# Designing a nanobody against Immunity protein 26

Target, Immunity protein 26 from Bacillota (possibly one domain of it): MAKIIKYKIGDLFIVPLVDNLKGVGRVLNKNEDTILIELYKMKPITNILEFDYESVSNEKPIVIHWCYDDGIKKGIWEVFDNKPVLEEIEMPYFWYDDSGYKKYFISKGEWSSYRIKEDSIEIAKEDTNKYEPYGIGNEISERNRYIRRLCEKGLIN

Starting nanobody, numbered sequentially: QVQLQESGGGLVQAGGSLRLSCAASGSILDLDYMGWYRQAPGKQRELVAVIRRTSTKYADSVKGRFTISRDNAKNTVYLQMDSLRPEDTAVYYCNALGSGDNPKEYWGQGTQVTVSS

Predicted structure:
């Protein structure tokens, strides 16, 4: 019998990384089966009791991204606490390319309904590495993204 | 490497119905959005409808008349267009967005819908 785990906005969850190392994320918002998450900039830990919310949450999160909630529902991302989201969330831009025009763009979330130029800002291809991708992630792609960003910051190998 | 193929366009009288289909094919099919845009002569391309896993969005001008649906097993998106009006005349384009770390937007070649009075 598959267990479906419930969650709510503000829930803190464990992200398994590599070699029994763990990171931590927080649910910032929810839209049906997708969640806006933040993943904390931190040195990964082996025991969740090492997690110090106050010291970690004072830094800018290393990832803010939309993903499907399957990681939590399937118990892959274990919820262990809740810190209510009382602050306004400063949404980042997300990048995408348009294969028809071979151009690159950024947008702040919900995809423009009919006028790419009104909702999107064109950028150079090499600038896409400054932004997370527009598409909706999942527990696998978000873990891989988290690992890459932590590695870029020298917080893991 | 994803290709989108539209079908179901044509000529129809006002008040009539059409059903558009768009099948996605390719070597790796992991698509987040699928949907429909349209472009009438001399006008800008506009969103008609888009569908994710469970959520949909419609342009105000088509709400209540058009219904988008998706068959994930066939990687096909449908647009049921009812109560058609002459102003719905346009080329309708299928659109999809890849998921994961490399979001790529795909477009079909379009199918003409013409609504006569």
């Amino acid at each position: 019998m598959a267990k479906i785990i419930k969650y709510k906005i503000g829930d803190l969850f464990i992200v398994p990384l590599v070699d029994n190392l763990k990171g931590v994320g927080r649910v910032l918002n929810k839209n049906e089966d997708t969640i806006l998450i933040e993943l904390y900039k931190m040195k990964p830990i082996t025991n969740i009791l090492e997690f110090d919310y106050e010291s970690v949450s004072n830094e800018k999160p290393i990832v803010i991204h939309w993903c499907y909630d399957d990681g939590i529902k399937k118990g892959i991302w274990e919820v262990f606490d809740n810190k209510p989201v009382l602050e306004e969330i400063e949404m980042p831009y997300f990048w995408y390319d348009d294969s028809g025009y071979k151009k690159y763009f950024i947008s702040k979330g919900e995809w423009s309904s009919y006028r790419i130029k009104e909702d999107s800002i064109e950028i150079a291809k090499e600038d896409t590495n400054k932004y997370e991708p527009y598409g909706i992630g999942n527990e696998i792609s978000e873990r891989n993204r988290y690992i890459r960003r932590l590695c870029e910051k020298g917080l893991i190998n | 490497q994803v290709q989108l193929q539209e079908s179901g366009g044509g000529l129809v009288q006002a008040g009539g119905s059409l059903r558009l289909s768009c099948a996605a094919s390719g070597s790796i099919l992991d698509l987040d959005y699928m949907g429909w845009y349209r472009q009438a002569p001399g006008k800008q391309r506009e969103l008609v409808a888009v569908i994710r896993r469970t959520s949909t969005k419609y342009a105000d001008s088509v709400k209540g008349r058009f219904t988008i649906s998706r068959d994930n097993a066939k990687n096909t998106v449908y647009l049921q267009m009812d109560s058609l009006r002459p102003e719905d005349t346009a080329v309708y384009y299928c659109n999809a967005l890849g998921s994961g770390d490399n979001p790529k937007e795909y477009w079909g070649q379009g199918t003409q819908v013409t609504v006569s009075s």

All structures and binding changes below came from computer prediction rather than laboratory measurement.

## Variant 1: D to I at position 32, T to K at 54, P to Y at 103

In the starting binder, D32 (CDR1) hydrogen-bonded to target Y68 and the I136 backbone, and T54 (CDR2) to target E32. P103 (CDR3) rested against target W95, Y96 and P133 and bonded backbone to backbone with D97.

Together, the changes were computed to be unfavorable. No reliable binding arrangement emerged, so contacts could not explain the loss.

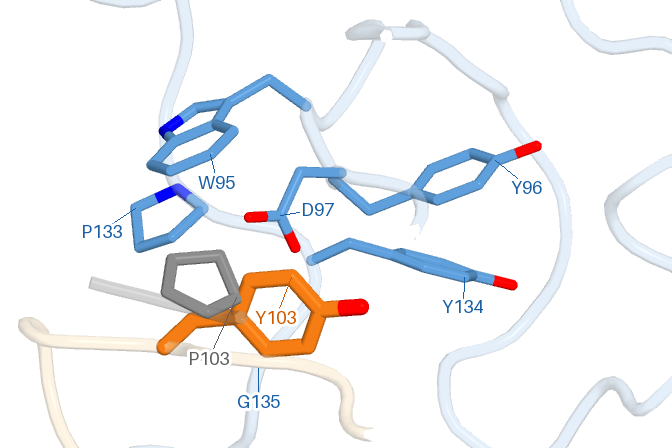
P to Y at position 103 near target W95, Y96 and P133, with the old side chain gray, the new orange and target residues blue. These views use one predicted model apiece and draw its polar contacts as dashes; a bond that most other predictions lack is treated as absent in the text.

## Variant 2: S to A at position 55, E to F at 105

Binder S55 (CDR2) grazed target E32. E105 (CDR3) made backbone hydrogen bonds with target D97 and S99, but held its negative charge near D98.

Computed binding went up, and both changes were kept. A55 settled against target E32, while F105 preserved the backbone bonds and met target Y96, I116 and Y134. Trading charge repulsion for hydrophobic contact plausibly helped, although neither change was tested alone.

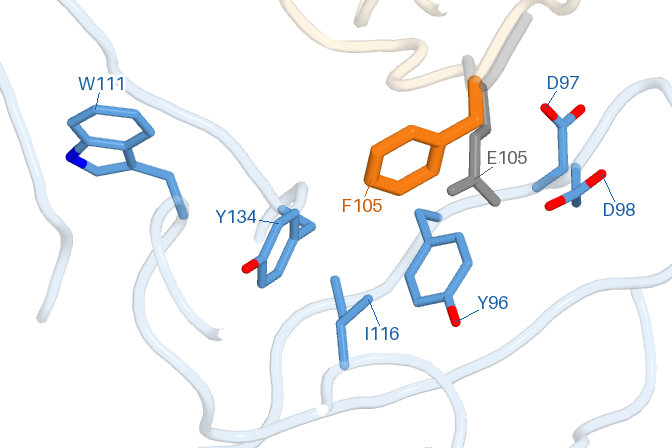
E to F at position 105, with target Y96, D98, I116 and Y134.

## Variant 3: Y to F at position 33, L to Q at 97, N to L at 102

Binder Y33 (CDR1) lay against target W111. In CDR3, L97 contacted target Y134 and N102 brushed target W95.

This variant was expected to be a weaker binder than the best design so far. F33 hardly reached target W111, Q97 hydrogen-bonded to the target Y134 backbone, and L102 found no lasting partner. Binder D32 and W107 also lost hydrogen bonds, so the cost may have been spread widely.

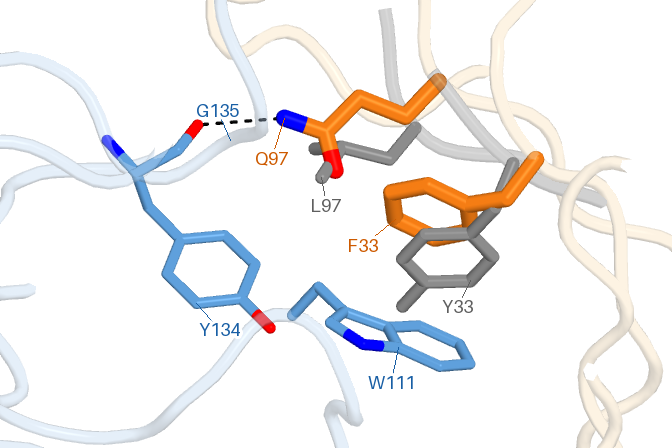
L to Q at position 97 and Y to F at 33, with target W111 and Y134.

## Variant 4: G to D at position 100

Binder G100, in CDR3, only skimmed target P133.

The change was expected to enhance affinity and was carried forward. D100 fitted against target G135, I136 and G137, hydrogen-bonded to S141 and formed a salt bridge with R145. These gains apparently outweighed the like charge of nearby target E142 and the loss of binder D32's bond to target I136.

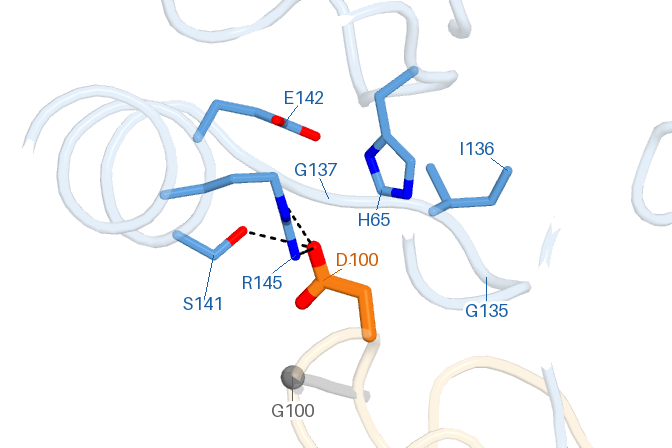
G to D at position 100, with target I136, S141, E142 and R145.

## Variant 5: R to M at position 52, D to E at 101, P to H at 103

Binder R52 (CDR2) formed a salt bridge with target D33 and touched T34, Y68 and W111. D101 (CDR3) paired with target R145 and R148, while P103 nestled among target W95, Y96, P133 and Y134.

Computed binding went down sharply. The binder shifted, leaving M52 with only target W111, H103 with only target P133, and E101 without salt bridges. Lost charge pairing and poorer fit probably both mattered.

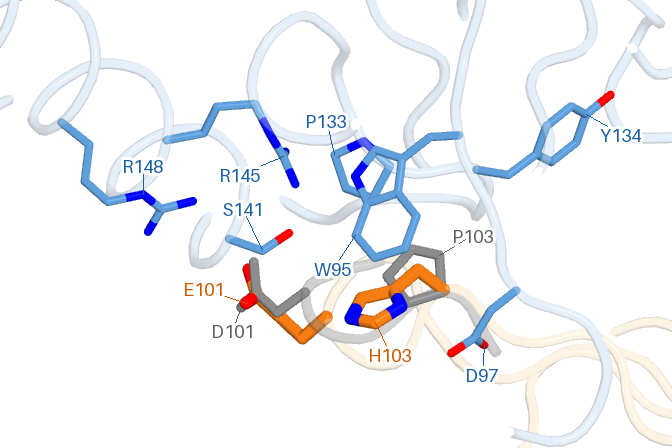
P to H at position 103 and D to E at 101, with target W95, P133, R145 and R148.

## Variant 6: P to W at position 103, K to Y at 104, Y to W at 106

Along the binder's CDR3, P103 occupied the aromatic patch around target W95, K104 lay along target D97 and S99, and Y106 grazed target S99.

The combination was computed to be strongly unfavorable. The binder could not be placed with confidence, so crowding by the larger rings was only a conjecture.

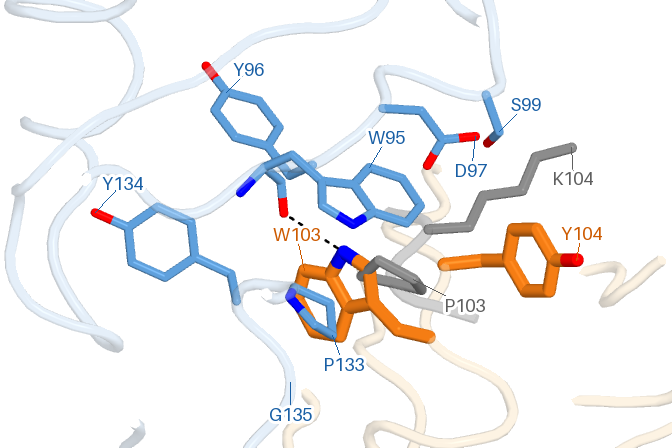
P to W at position 103 and K to Y at 104, with target W95, D97 and S99.

## Variant 7: D to S at position 32, P to H at 103

Binder D32 hydrogen-bonded to target Y68 and touched I136. P103 contacted target W95, Y96, P133 and Y134.

A much weaker binder was expected. S32 bonded to the target I136 backbone instead, and H103 lost target Y96 and Y134. Binder R52 also lost its salt bridge. Histidine may have fitted the aromatic patch poorly, but its effect could not be separated from serine's.

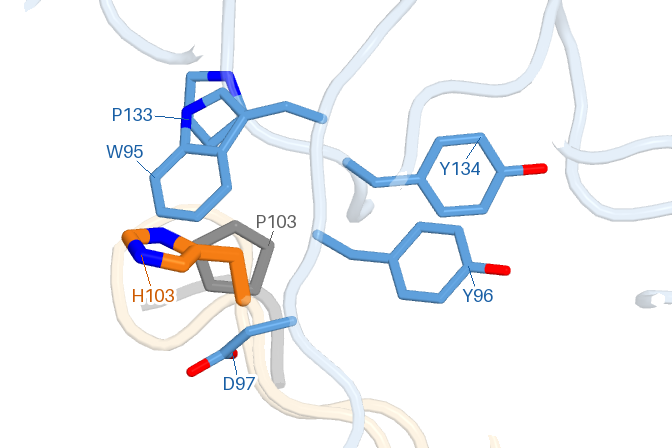
P to H at position 103, with target W95, Y96 and Y134.

## Variant 8: F to I at position 105

The ring of binder F105 touched target Y96, D98 and Y134.

Computed binding stayed about the same, and F105 was retained. Of those partners, I105 kept only Y96, but its backbone bonds survived and binder L97 picked up target Y134. A hydrophobic side chain without a ring seemed sufficient here.

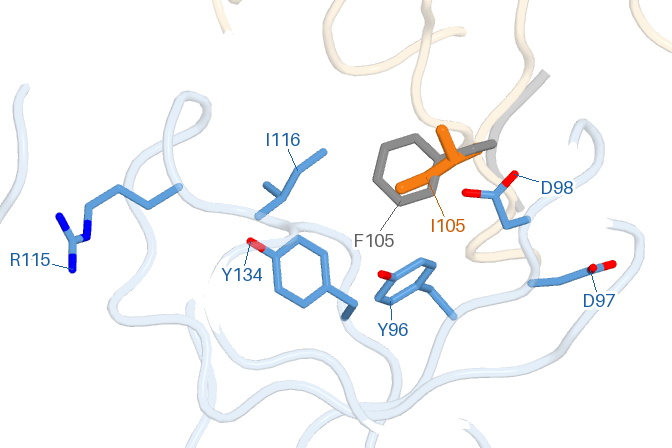
F to I at position 105, with target Y96, D98 and Y134.

## Variant 9: R to H at position 53

Binder R53 (CDR2) leaned on target Y68 and formed a salt bridge with D70.

The change was expected to reduce affinity. H53 still touched target Y68 and hydrogen-bonded to D33, but the bridge was gone. A shorter, mostly neutral histidine probably suited this acidic region less well.

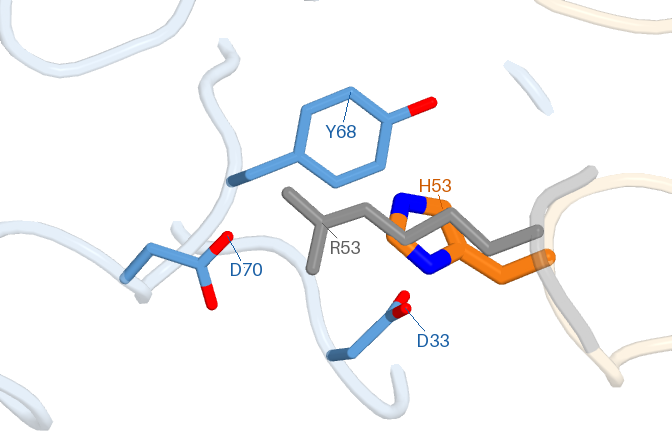
R to H at position 53, with target D33, Y68 and D70.

## Variant 10: Y to S at position 33, A to I at 55, N to Y at 102

In the best design so far, Y33 only brushed target W111, A55 touched target E32, and N102 had no stable partner.

The changes were computed to be favorable, and all were kept. S33 remained marginal, I55 spanned target E32 and D33, and Y102 lay against target W95 and D97, hydrogen-bonding to the latter. Binder R52 and W107 gained hydrogen bonds too. The larger side chains at 55 and 102 likely covered unused surface, though their shares were unresolved.

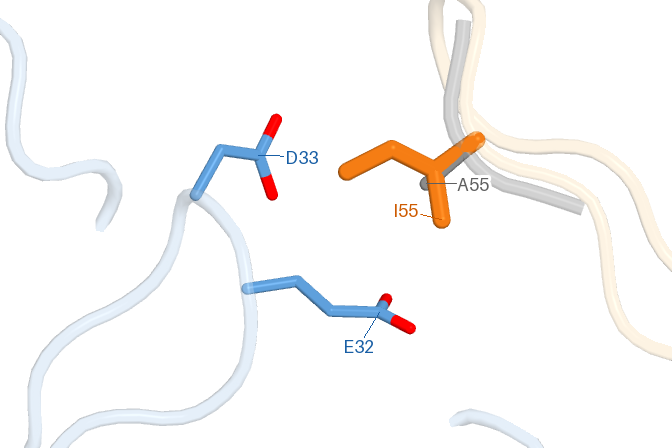
A to I at position 55, with target E32 and D33.

## Variant 11: L to V at position 29

Binder L29, in CDR1, made no persistent contact with the target.

Expected affinity was essentially unchanged, and L29 stayed. Valine made no lasting contact either, which probably explained the indifference.

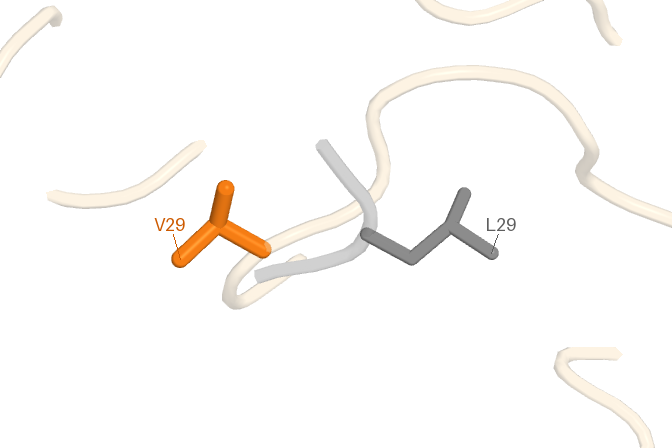
L to V at position 29, with the old binder overlaid on the new pose and no target residue close enough to draw.

## Variant 12: D to L at position 32, I to Y at 55, D to S at 100

Binder D32 hydrogen-bonded to target Y68, I55 covered target E32 and D33, and D100 engaged target S141, R145 and the neighboring loop.

Computed binding went down. L32 moved to target G135 and I136, Y55 kept only target E32, and S100 made merely glancing contacts. Binder R52 lost target D33 and Y68. The dismantled polar interactions were a likely cause.

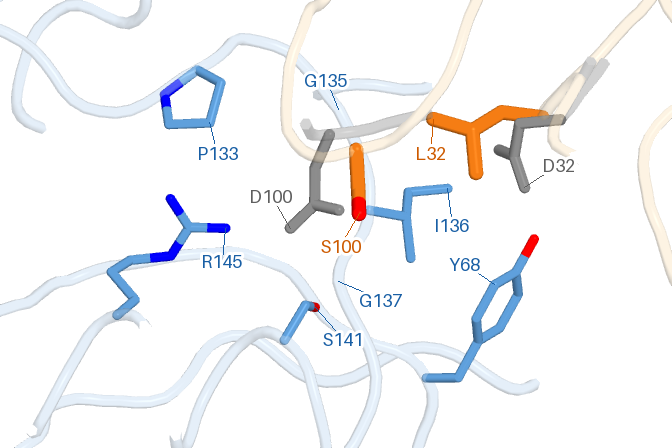
D to S at position 100 and D to L at 32, with target Y68, I136, S141 and R145.

## Variant 13: S to V at position 33, I to A at 55, Y to M at 102

Binder S33 skimmed target W111, I55 contacted target E32 and D33, and Y102 engaged target W95 and D97.

This variant was expected to be a weaker binder. V33 met target W111 more fully, but A55 scarcely reached its neighbors and M102 had no consistent partner. The losses at 55 and 102 appeared to outweigh the added contact.

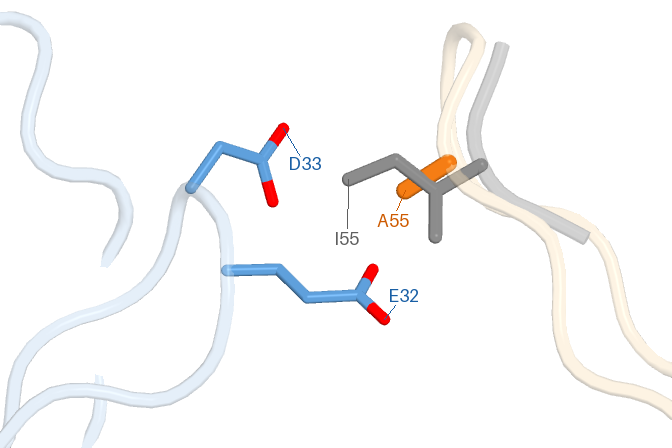
I to A at position 55, with target E32 and D33.

## Variant 14: R to I at position 52

Binder R52 formed a salt bridge with target D33, hydrogen-bonded to Y68, and lay against Y68 and W111.

The change was computed to be unfavorable. I52 touched target Y68, W111 and I136 but could not make the polar bonds, and binder D32 also lost its bond to target Y68. Hydrophobic contact alone seemed unable to replace arginine's charged tip.

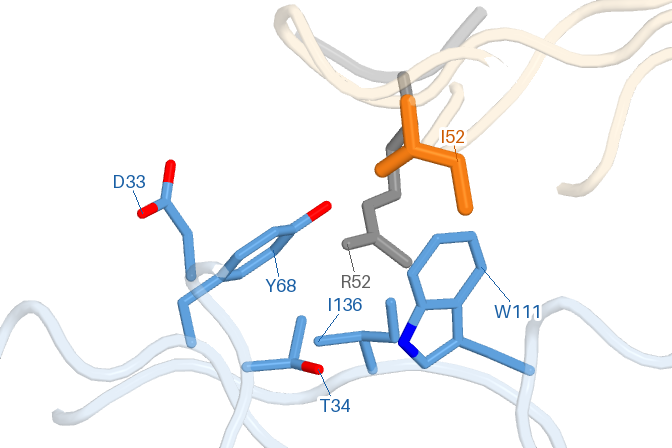
R to I at position 52, with target D33, Y68, W111 and I136.

## Variant 15: S to G at position 99, P to A at 103, F to I at 105

The binder's own S99 (CDR3) had no regular target partner, while P103 and F105 both contacted target Y96 and Y134.

These changes were expected to reduce affinity greatly. G99 stayed unengaged and I105 kept both tyrosines, whereas A103 lost them despite retaining its backbone bond. Since isoleucine at 105 had been tolerated earlier, losing proline's shape and rigidity was a plausible cause, though glycine may also have loosened the loop.

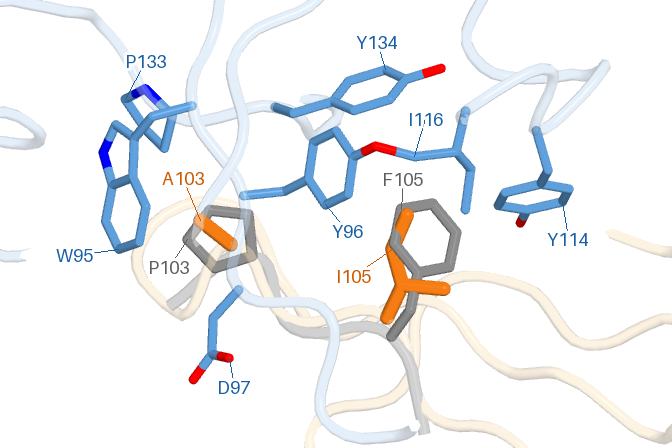
F to I at position 105 and P to A at 103, with target W95, Y96 and Y134.

## Variant 16: I to L at position 55, F to S at 105, Y to T at 106

Binder I55 sat against target E32 and D33, and F105 against target Y96 and Y134. Y106 lightly touched target S99.

Computed binding fell. L55 and T106 reproduced the earlier contacts, while S105 kept the backbone bonds but lost both tyrosines. This suggested that position 105 also needed hydrophobic bulk.

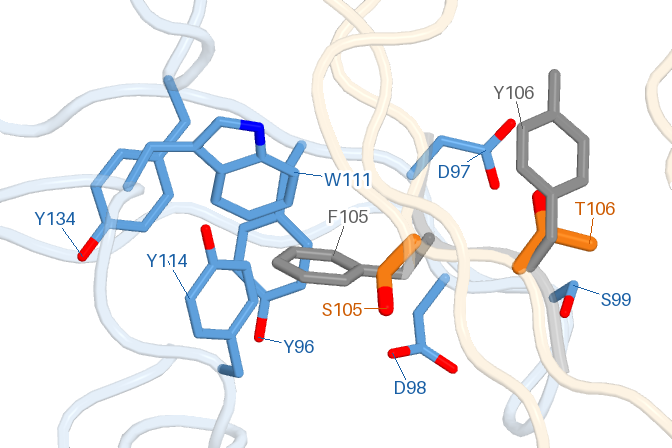
F to S at position 105 and Y to T at 106, with target Y96, S99 and Y134.

## Variant 17: D to G at position 30, R to A at 52, F to I at 105

Binder D30 (CDR1) had no stable contact. R52 engaged target D33, Y68 and W111, and F105 met target Y96 and Y134.

The combination was expected to reduce affinity. G30 remained unengaged, A52 only grazed target Y68, and I105 touched target Y96 and I116. Binder K104 lost its salt bridge to target D97. Removing the arginine was the likeliest cause, consistent with variant 14.

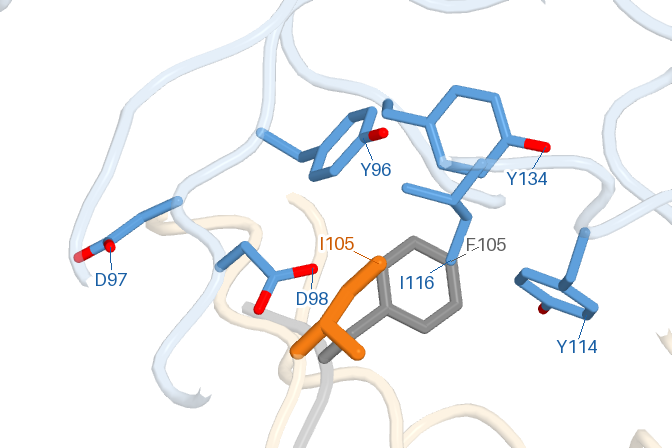
F to I at position 105, with target Y96, I116 and Y134.

## The final design

Variant 10 was the overall best and was expected to be a much stronger binder than the start, with a moderately confident predicted interface. It carried Y to S at position 33, S to I at 55, G to D at 100, N to Y at 102 and E to F at 105.

Final sequence: QVQLQESGGGLVQAGGSLRLSCAASGSILDLDSMGWYRQAPGKQRELVAVIRRTITKYADSVKGRFTISRDNAKNTVYLQMDSLRPEDTAVYYCNALGSDDYPKFYWGQGTQVTVSS

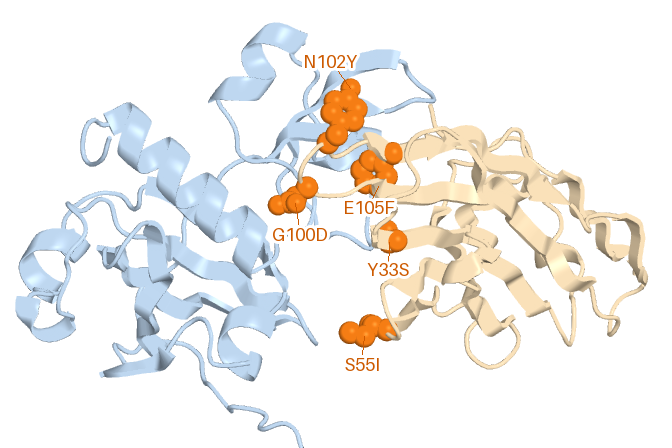
The final complex, with the target pale blue, the binder pale orange and side chains that differ from the start as orange spheres.

## What the predictions favored

In CDR3, the predictions favored backbone pairing of binder positions 103 and 105 with target D97 and S99, with side chains covering target W95, Y96 and Y134. That meant proline at 103, phenylalanine or isoleucine at 105, and probably tyrosine at 102. Aspartate at binder position 100, facing target S141 and R145, was the only gain isolated by a single change.

In CDR2, they favored arginines at 52 and 53, facing target D33, Y68 and D70, as replacing either alone lowered computed binding. Binder I55 and D32 had support only from combined changes.

The choices to avoid, on these predictions, were removing either arginine's charge, placing an acidic or small polar residue at 105, and replacing P103. Every variant without that proline fared worse, usually by a large margin, although each carried other changes too.